An arginine stands out at this site, offering a positive charge and a long, greasy stem beside a stretch of leucines. It belongs to the target, RNA polymerase subunit sigma-24 from Actinomycetes, shown here as what may be a single domain. Every structure and outcome below comes from computer prediction, with nothing measured in an experiment.

The target: MSKDQEFEEFAVLRTPHLYRTAWLLCGDAHRAEDLVQDTLAKVYVRWTRKLGRRLENPAGYAHTALVHTWIDHQRRRSSHERPVGELPEQGTPDGDPSLRLSLAAALDALDPMDRAVLVLRYLDDVSVAEVADRLGVSPGAVRNRSMRALSRIRDVLGTSLPDLLIP

The starting binder: MSKELKKLVKLVEKFAKKYLKKFKKDGGNLSDKEIKKYAKEMADLVKQYPDNEKALEEIIKKFVKIDPGLADYAIMFLIAAGPYDLN

Modelled complex:
Amino acid sequence: MSKDQEFEEFAVLRTPHLYRTAWLLCGDAHRAEDLVQDTLAKVYVRWTRKLGRRLENPAGYAHTALVHTWIDHQRRRSSHERPVGELPEQGTPDGDPSLRLSLAAALDALDPMDRAVLVLRYLDDVSVAEVADRLGVSPGAVRNRSMRALSRIRDVLGTSLPDLLIP
Amino acid sequence: MSKELKKLVKLVEKFAKKYLKKFKKDGGNLSDKEIKKYAKEMADLVKQYPDNEKALEEIIKKFVKIDPGLADYAIMFLIAAGPYDLN
């Protein structure tokens, strides 16, 4: 099997997993698809490298590349002073937002690093130590960011869906 | 029951059990028997509500009704399970 055929099979297998991570990071389908495409292009470059060994853990490499690509996008957006106070755009009529739209809006309210920590920790089930390694922060910072982010998500969801979290 | 529904039921039970166990490990007042029972009840909500959004809402509400201290664990569950029906 050629390297190109092997990569195509890998990409087909991994796209659903990468897309779920990208969707939680980006909050909309188009940005999530673009992020996955950008990520797979970067993985392909590494996959076809003429010198050096084949990737030993291509799934882990792709997932790390996705998160770093997204973080890099956020740094560039911060440098350009993005507009503030935009409400999430919704395709639905007036009324209570859906649970997923409310989750996406709540995640969008987070600092990008806090959002990455939550997604890696709880969607992708990555340990505190490994998240710390991938993001270049201490394990204490990962734990603190997780607690802060969950508290913020709880507050936003409690406001947007007031019946959701009532005992 | 469809293949997709069976997969979602198993996914919900798996993640519900995981985060109920985490609550217990963190000092929460739940027995292993209660965790097994509640995780199954949460998975059964997927069968009761054909709309997956509504099912997830009812599951989140159930976490909090069991114990208000489960609110953060319900959010962990939502992050883990919520995007799976996007595929």

That arginine is the target's R100, which forms a salt bridge with E53 in the binder's third helix. The same helix runs along target L99 and the tail around L164, while the fourth lays nonpolar side chains against target L103, L118, Y122 and L150. Each round edits the current lead, initially this starting binder.

What happens with Y19P, L56I and K65E? The binder is much less likely to bind, by the model. Its Y19, in the first helix, rests against target Y122, a contact that proline loses. I56 still reaches target L99, while E65 gives up a faint touch on target P167. Proline may also disturb the helix, though its share of the damage is unknown.

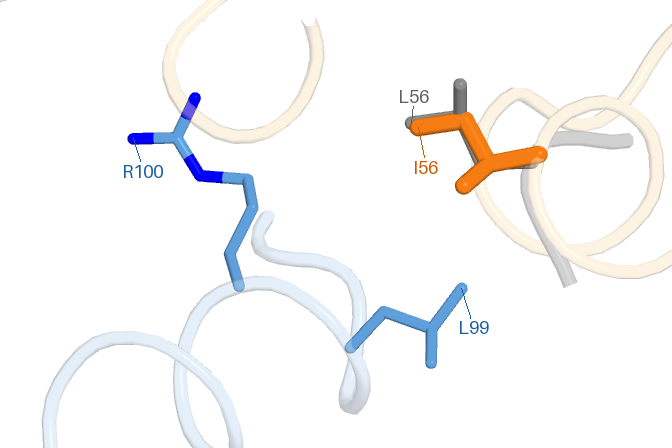
L56I near target L99 and R100, with the old side chain gray, the new one orange and target residues blue. Throughout, dashed lines are the polar contacts of just the one model drawn; the text goes by what most predictions agree on, which may be fewer bonds.

How do A80Y and G82Y fare in the fourth helix? They make a poorer predicted binder. Y80 settles against target L123, which binder I79 stops touching. Y82 meets target W23, L99, R100 and L103, where glycine has only a backbone hydrogen bond to R100. The added contacts bring no benefit, perhaps because the rings crowd a close fit.

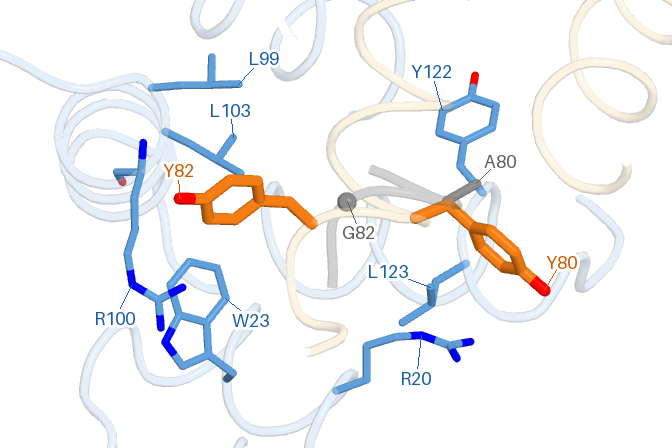
G82Y and A80Y among target W23, L99, R100, L103 and L123.

What about E53K with I60L? The pair is predicted to destabilize the complex greatly. Lysine lies along target P97, S98 and L99, losing the glutamate's salt bridge to R100 and its hydrogen bonds to the backbone of L99 and R100. L60 shifts from target L164 to L161. A positive charge beside arginine is a plausible cause, but both ends of this helix's grip change.

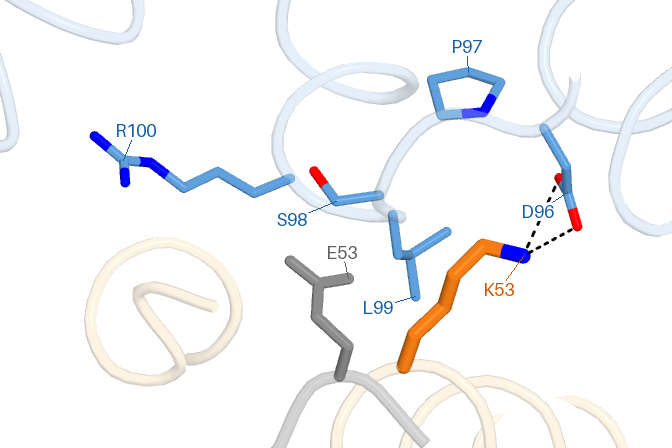
E53K beside target residues D96 through R100.

Where do L56M and E57V leave the third helix? They are computed to be highly unfavorable. M56 only grazes target L99, which the leucine holds firmly, and V57 trades target L164 for L99 and L161. Binder K61 and V64 lose their original partners in the target's tail, suggesting that helix and tail now sit differently.

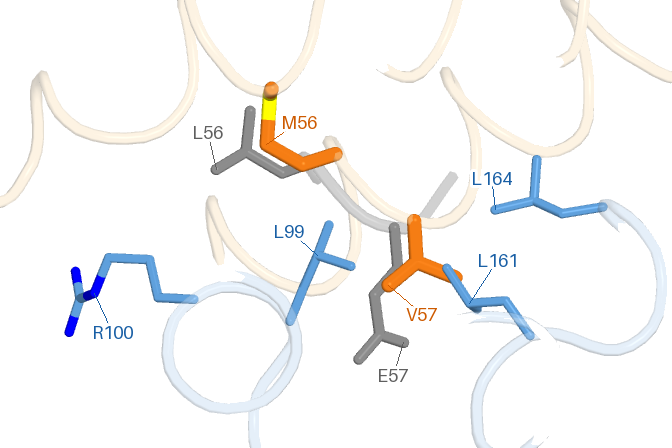
E57V and L56M with target L99, R100, L161 and L164.

What comes of E53L and L78I? They are predicted to impair binding severely. The model cannot place this binder reliably, so only the old contacts offer clues. Leucine cannot make E53's polar bonds around target R100, and isoleucine reshapes a side chain that nestles against target L99 and L103.

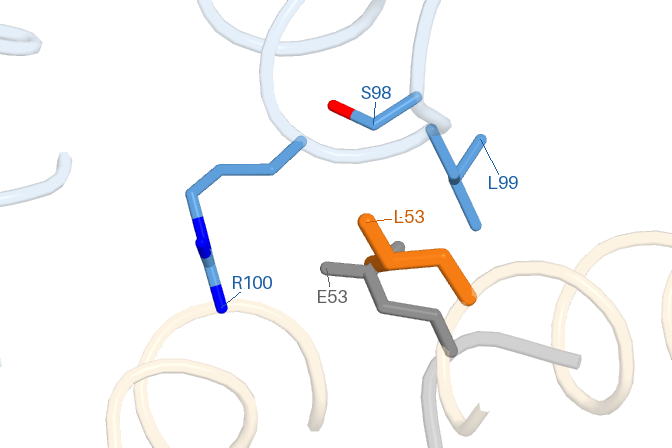
E53L near target S98, L99 and R100.

How does the binder respond to Y19M, K61N and V64I? It becomes a far poorer predicted binder. M19 keeps the contact with target Y122, but the shorter N61 lets go of target L164. I64 merely brushes target D163 and L164, whereas valine fits against L165 and P167. Binder P68 and I79 lose contacts too, so the disturbance seems to spread.

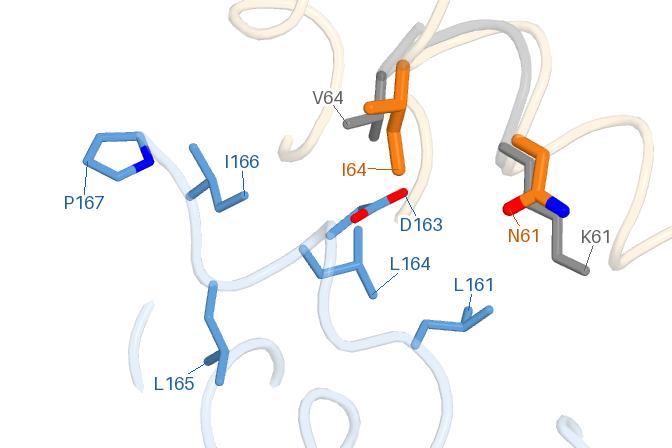
V64I and K61N along target L161 and D163 through P167.

What follows from I60M, I79V and Y84H? By the model, the variant is far less likely to bind, and its position on the target is uncertain. In the current lead, I60 meets target L164, I79 sits among L118, Y122 and L123, and Y84 leans on R20. Valine could leave that nonpolar pocket underfilled, but the edits cannot be separated.

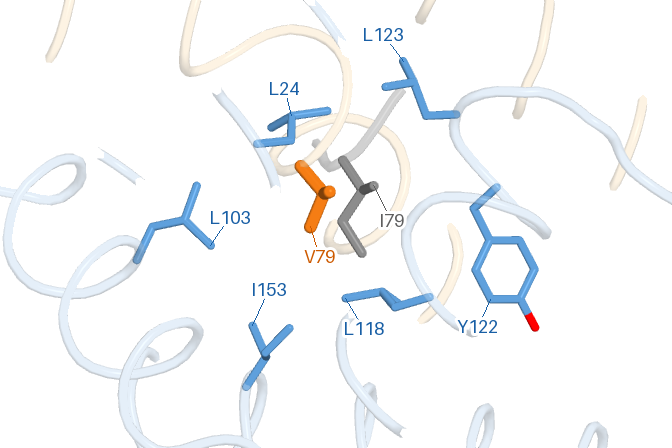
I79V amid target L24, L103, L118, Y122, L123 and I153.

What is the effect of G82L with P83Y? It is computed to be unfavorable. L82 touches target L99, R100 and L103 but lacks the glycine's hydrogen bond, while Y83 keeps the proline's partners, target R20 and L24. Binder Y19 and I79 both come off target Y122. As in round 2, bulk at position 82 may be nudging the helix out of place.

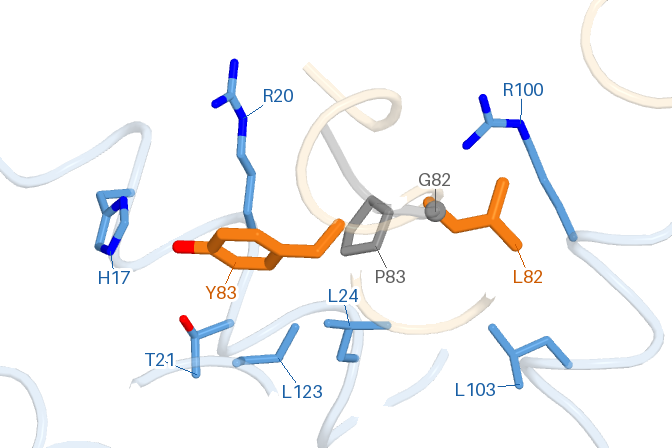
P83Y and G82L with target R20, L24, R100 and L103.

And K61Q together with L86E? These edits are predicted to impair binding. Q61 moves from target L164 to L161, and binder V64 and P68 lose their hold on the tip of the tail. L86 only skims target R100, and glutamate makes no lasting contact in its place, despite the opposite charges.

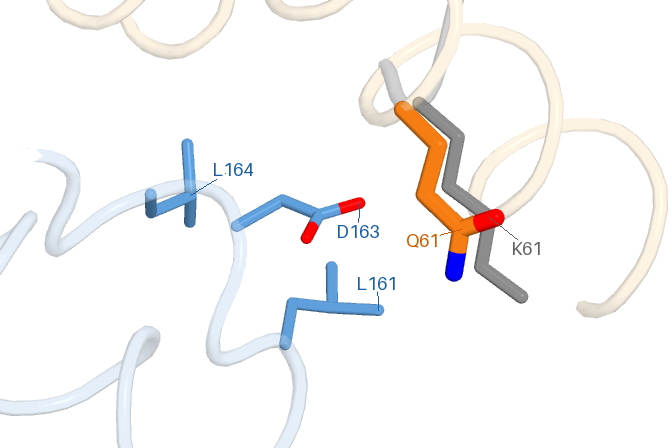
K61Q near target L161, D163 and L164.

How do E57D and P83K turn out? The variant is much less likely to bind, by the model, which finds no dependable arrangement for the complex. Aspartate shortens a side chain that reaches target L164. Lysine replaces a compact ring lying against target R20 and L24, and might be repelled by the arginine.

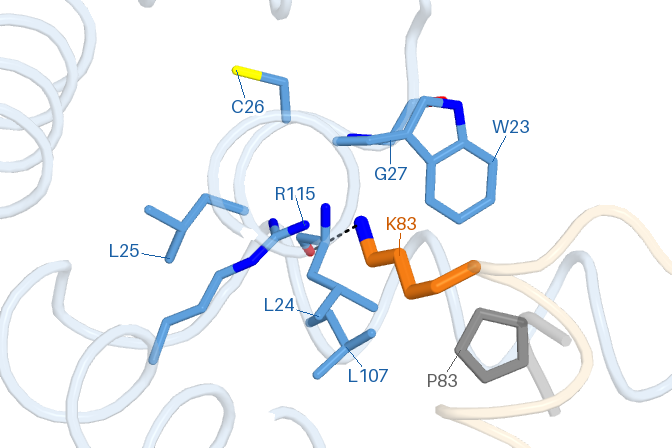
P83K with target W23, L24, L25, C26, G27, L107 and R115.

What if K18V accompanies E53K and I60L? The combination is predicted to destabilize the complex severely. It repeats round 3 and also removes the charge that pairs binder K18 with target D125. This time no trustworthy placement emerges, which could reflect the loss of that further salt bridge.

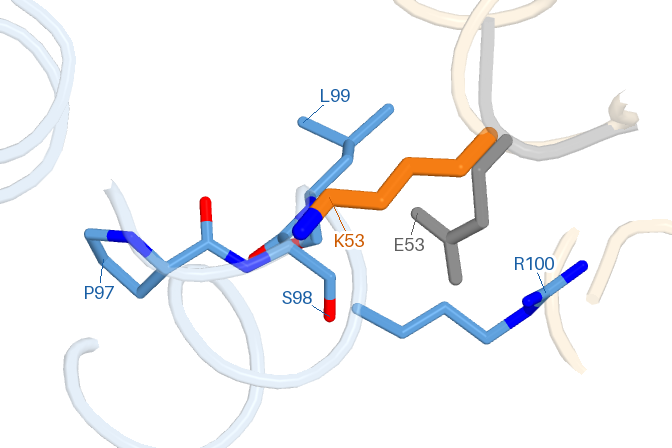
E53K, laid onto the earlier design's pose, beside target P97, S98, L99 and R100.

What do E53Q, A80M and Y84D do? They yield a much poorer predicted binder, whose docking is too uncertain to read. Glutamine keeps E53's length but lacks its charge for target R100. Methionine adds bulk where alanine just grazes target Y122 and L123, and aspartate removes the ring that covers target R20. Any of these could contribute.

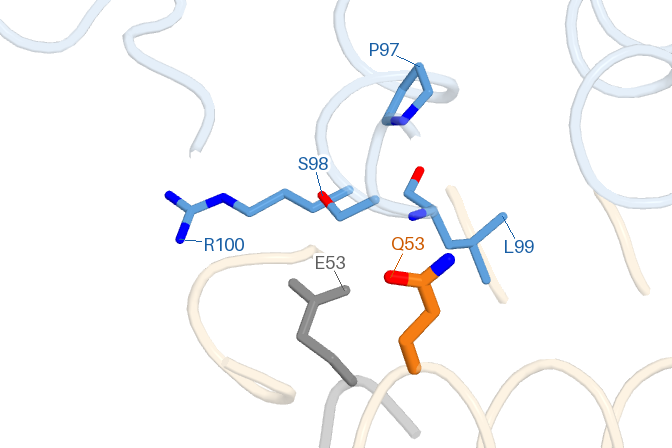
E53Q near target P97, S98, L99 and R100.

What happens with K10E and N87L? They are predicted to improve binding, and both carry forward into the current lead. At the binder's very end, asparagine has no stable partner, whereas L87 tucks against target Y19, R20 and W23. Aromatic rings and an arginine's stem suit a nonpolar side chain. Position 10 stays off the interface, though binder K22 is no longer near the like charge of target R121. The leucine is the more visible explanation, but it is never tried alone.

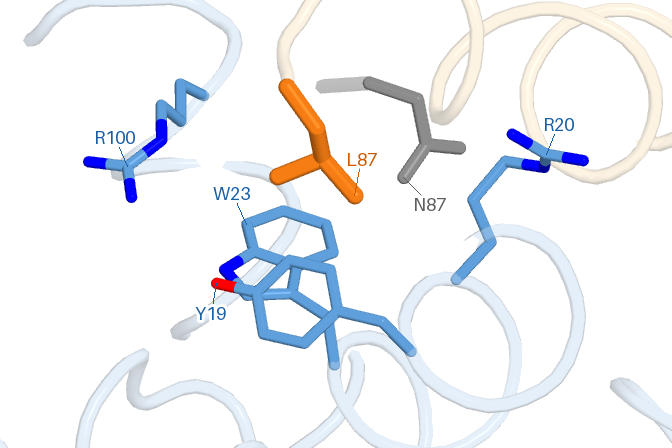
N87L, with the old binder laid onto the new pose, beside target Y19, R20, W23 and R100.

How do F15N, D26N and D85L compare? They are computed to be favorable, and all join the current lead. None of these positions holds the target before or after, so direct contacts do not explain the gain. Elsewhere, binder E53 gains a hydrogen bond to target S98 and A71 meets target R154, while E57 leaves target L164, I79 leaves L123, and K22 returns near R121. The effect may be indirect, through the binder's shape or charge.

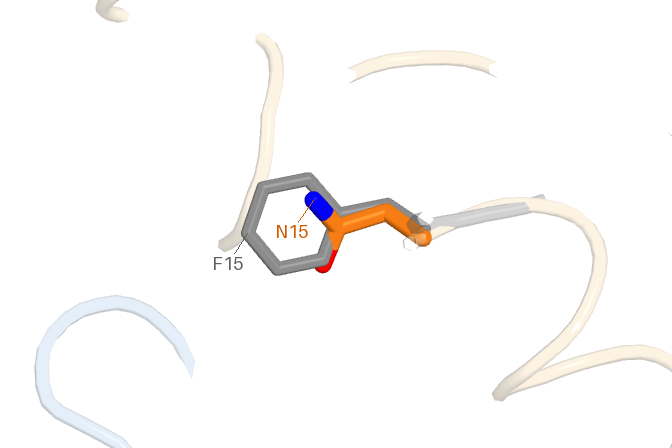
F15N, with no target residue close enough to be drawn.

What results from E53D, K61Q and L86N? They are predicted to impair binding greatly, so the current lead stands. In that design, E53 hydrogen-bonds to target S98 and the backbone of L99 and R100. Aspartate keeps the charge but hardly reaches them. N86 loses the leucine's snug fit and backbone hydrogen bond with target R100. Q61 keeps target L164 and adds a hydrogen bond to the backbone of D163, apparently too little to compensate.

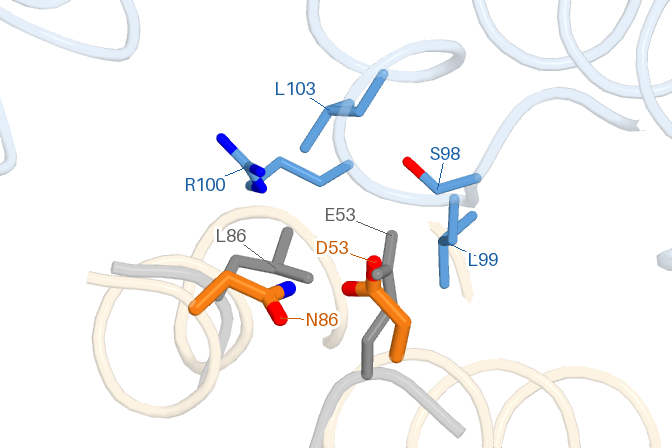
E53D and L86N with target S98, L99, R100 and L103.

The best design overall comes from round 14 and carries K10E, F15N, D26N, D85L and N87L. It is a far better predicted binder than the start, with a confidently modelled interface.

Its sequence: MSKELKKLVELVEKNAKKYLKKFKKNGGNLSDKEIKKYAKEMADLVKQYPDNEKALEEIIKKFVKIDPGLADYAIMFLIAAGPYLLL

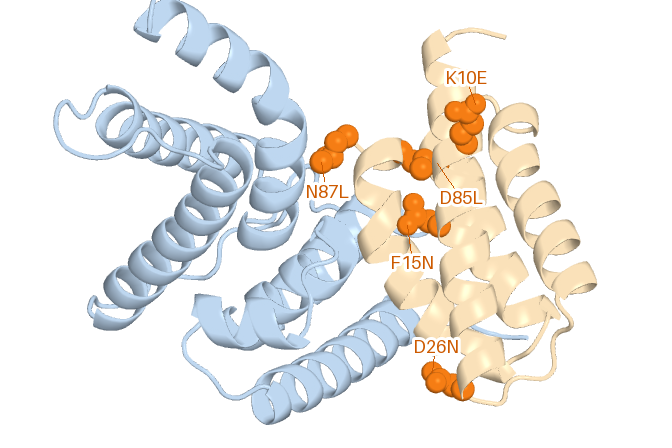
The whole final complex, with the target pale blue, the binder pale orange and side chains that differ from the start as orange spheres.

So what does this target want from a binder? The predictions favor glutamate at binder position 53, with the charge and reach to engage target S98 through R100. Every replacement fares far worse, though always alongside other edits. They also favor keeping the binder's nonpolar core of contacts: L56 and L78 against target L99, I75, M76 and I79 across the surface formed by L118, Y122 and L150, and I60, V64 and the stem of K61 along the target's tail.

Around that core, the best design pairs binder K18 with target D125 and D72 with R154, and rests its Y19 on target Y122. Binder P83, Y84 and L87 cover the patch around target R20, and L86 lies against R100. The predictions weigh against bulk at binder positions 80 and 82, lysine at 53 or 83, polar side chains at 86, and changes in the third helix that loosen its hold on the target's tail.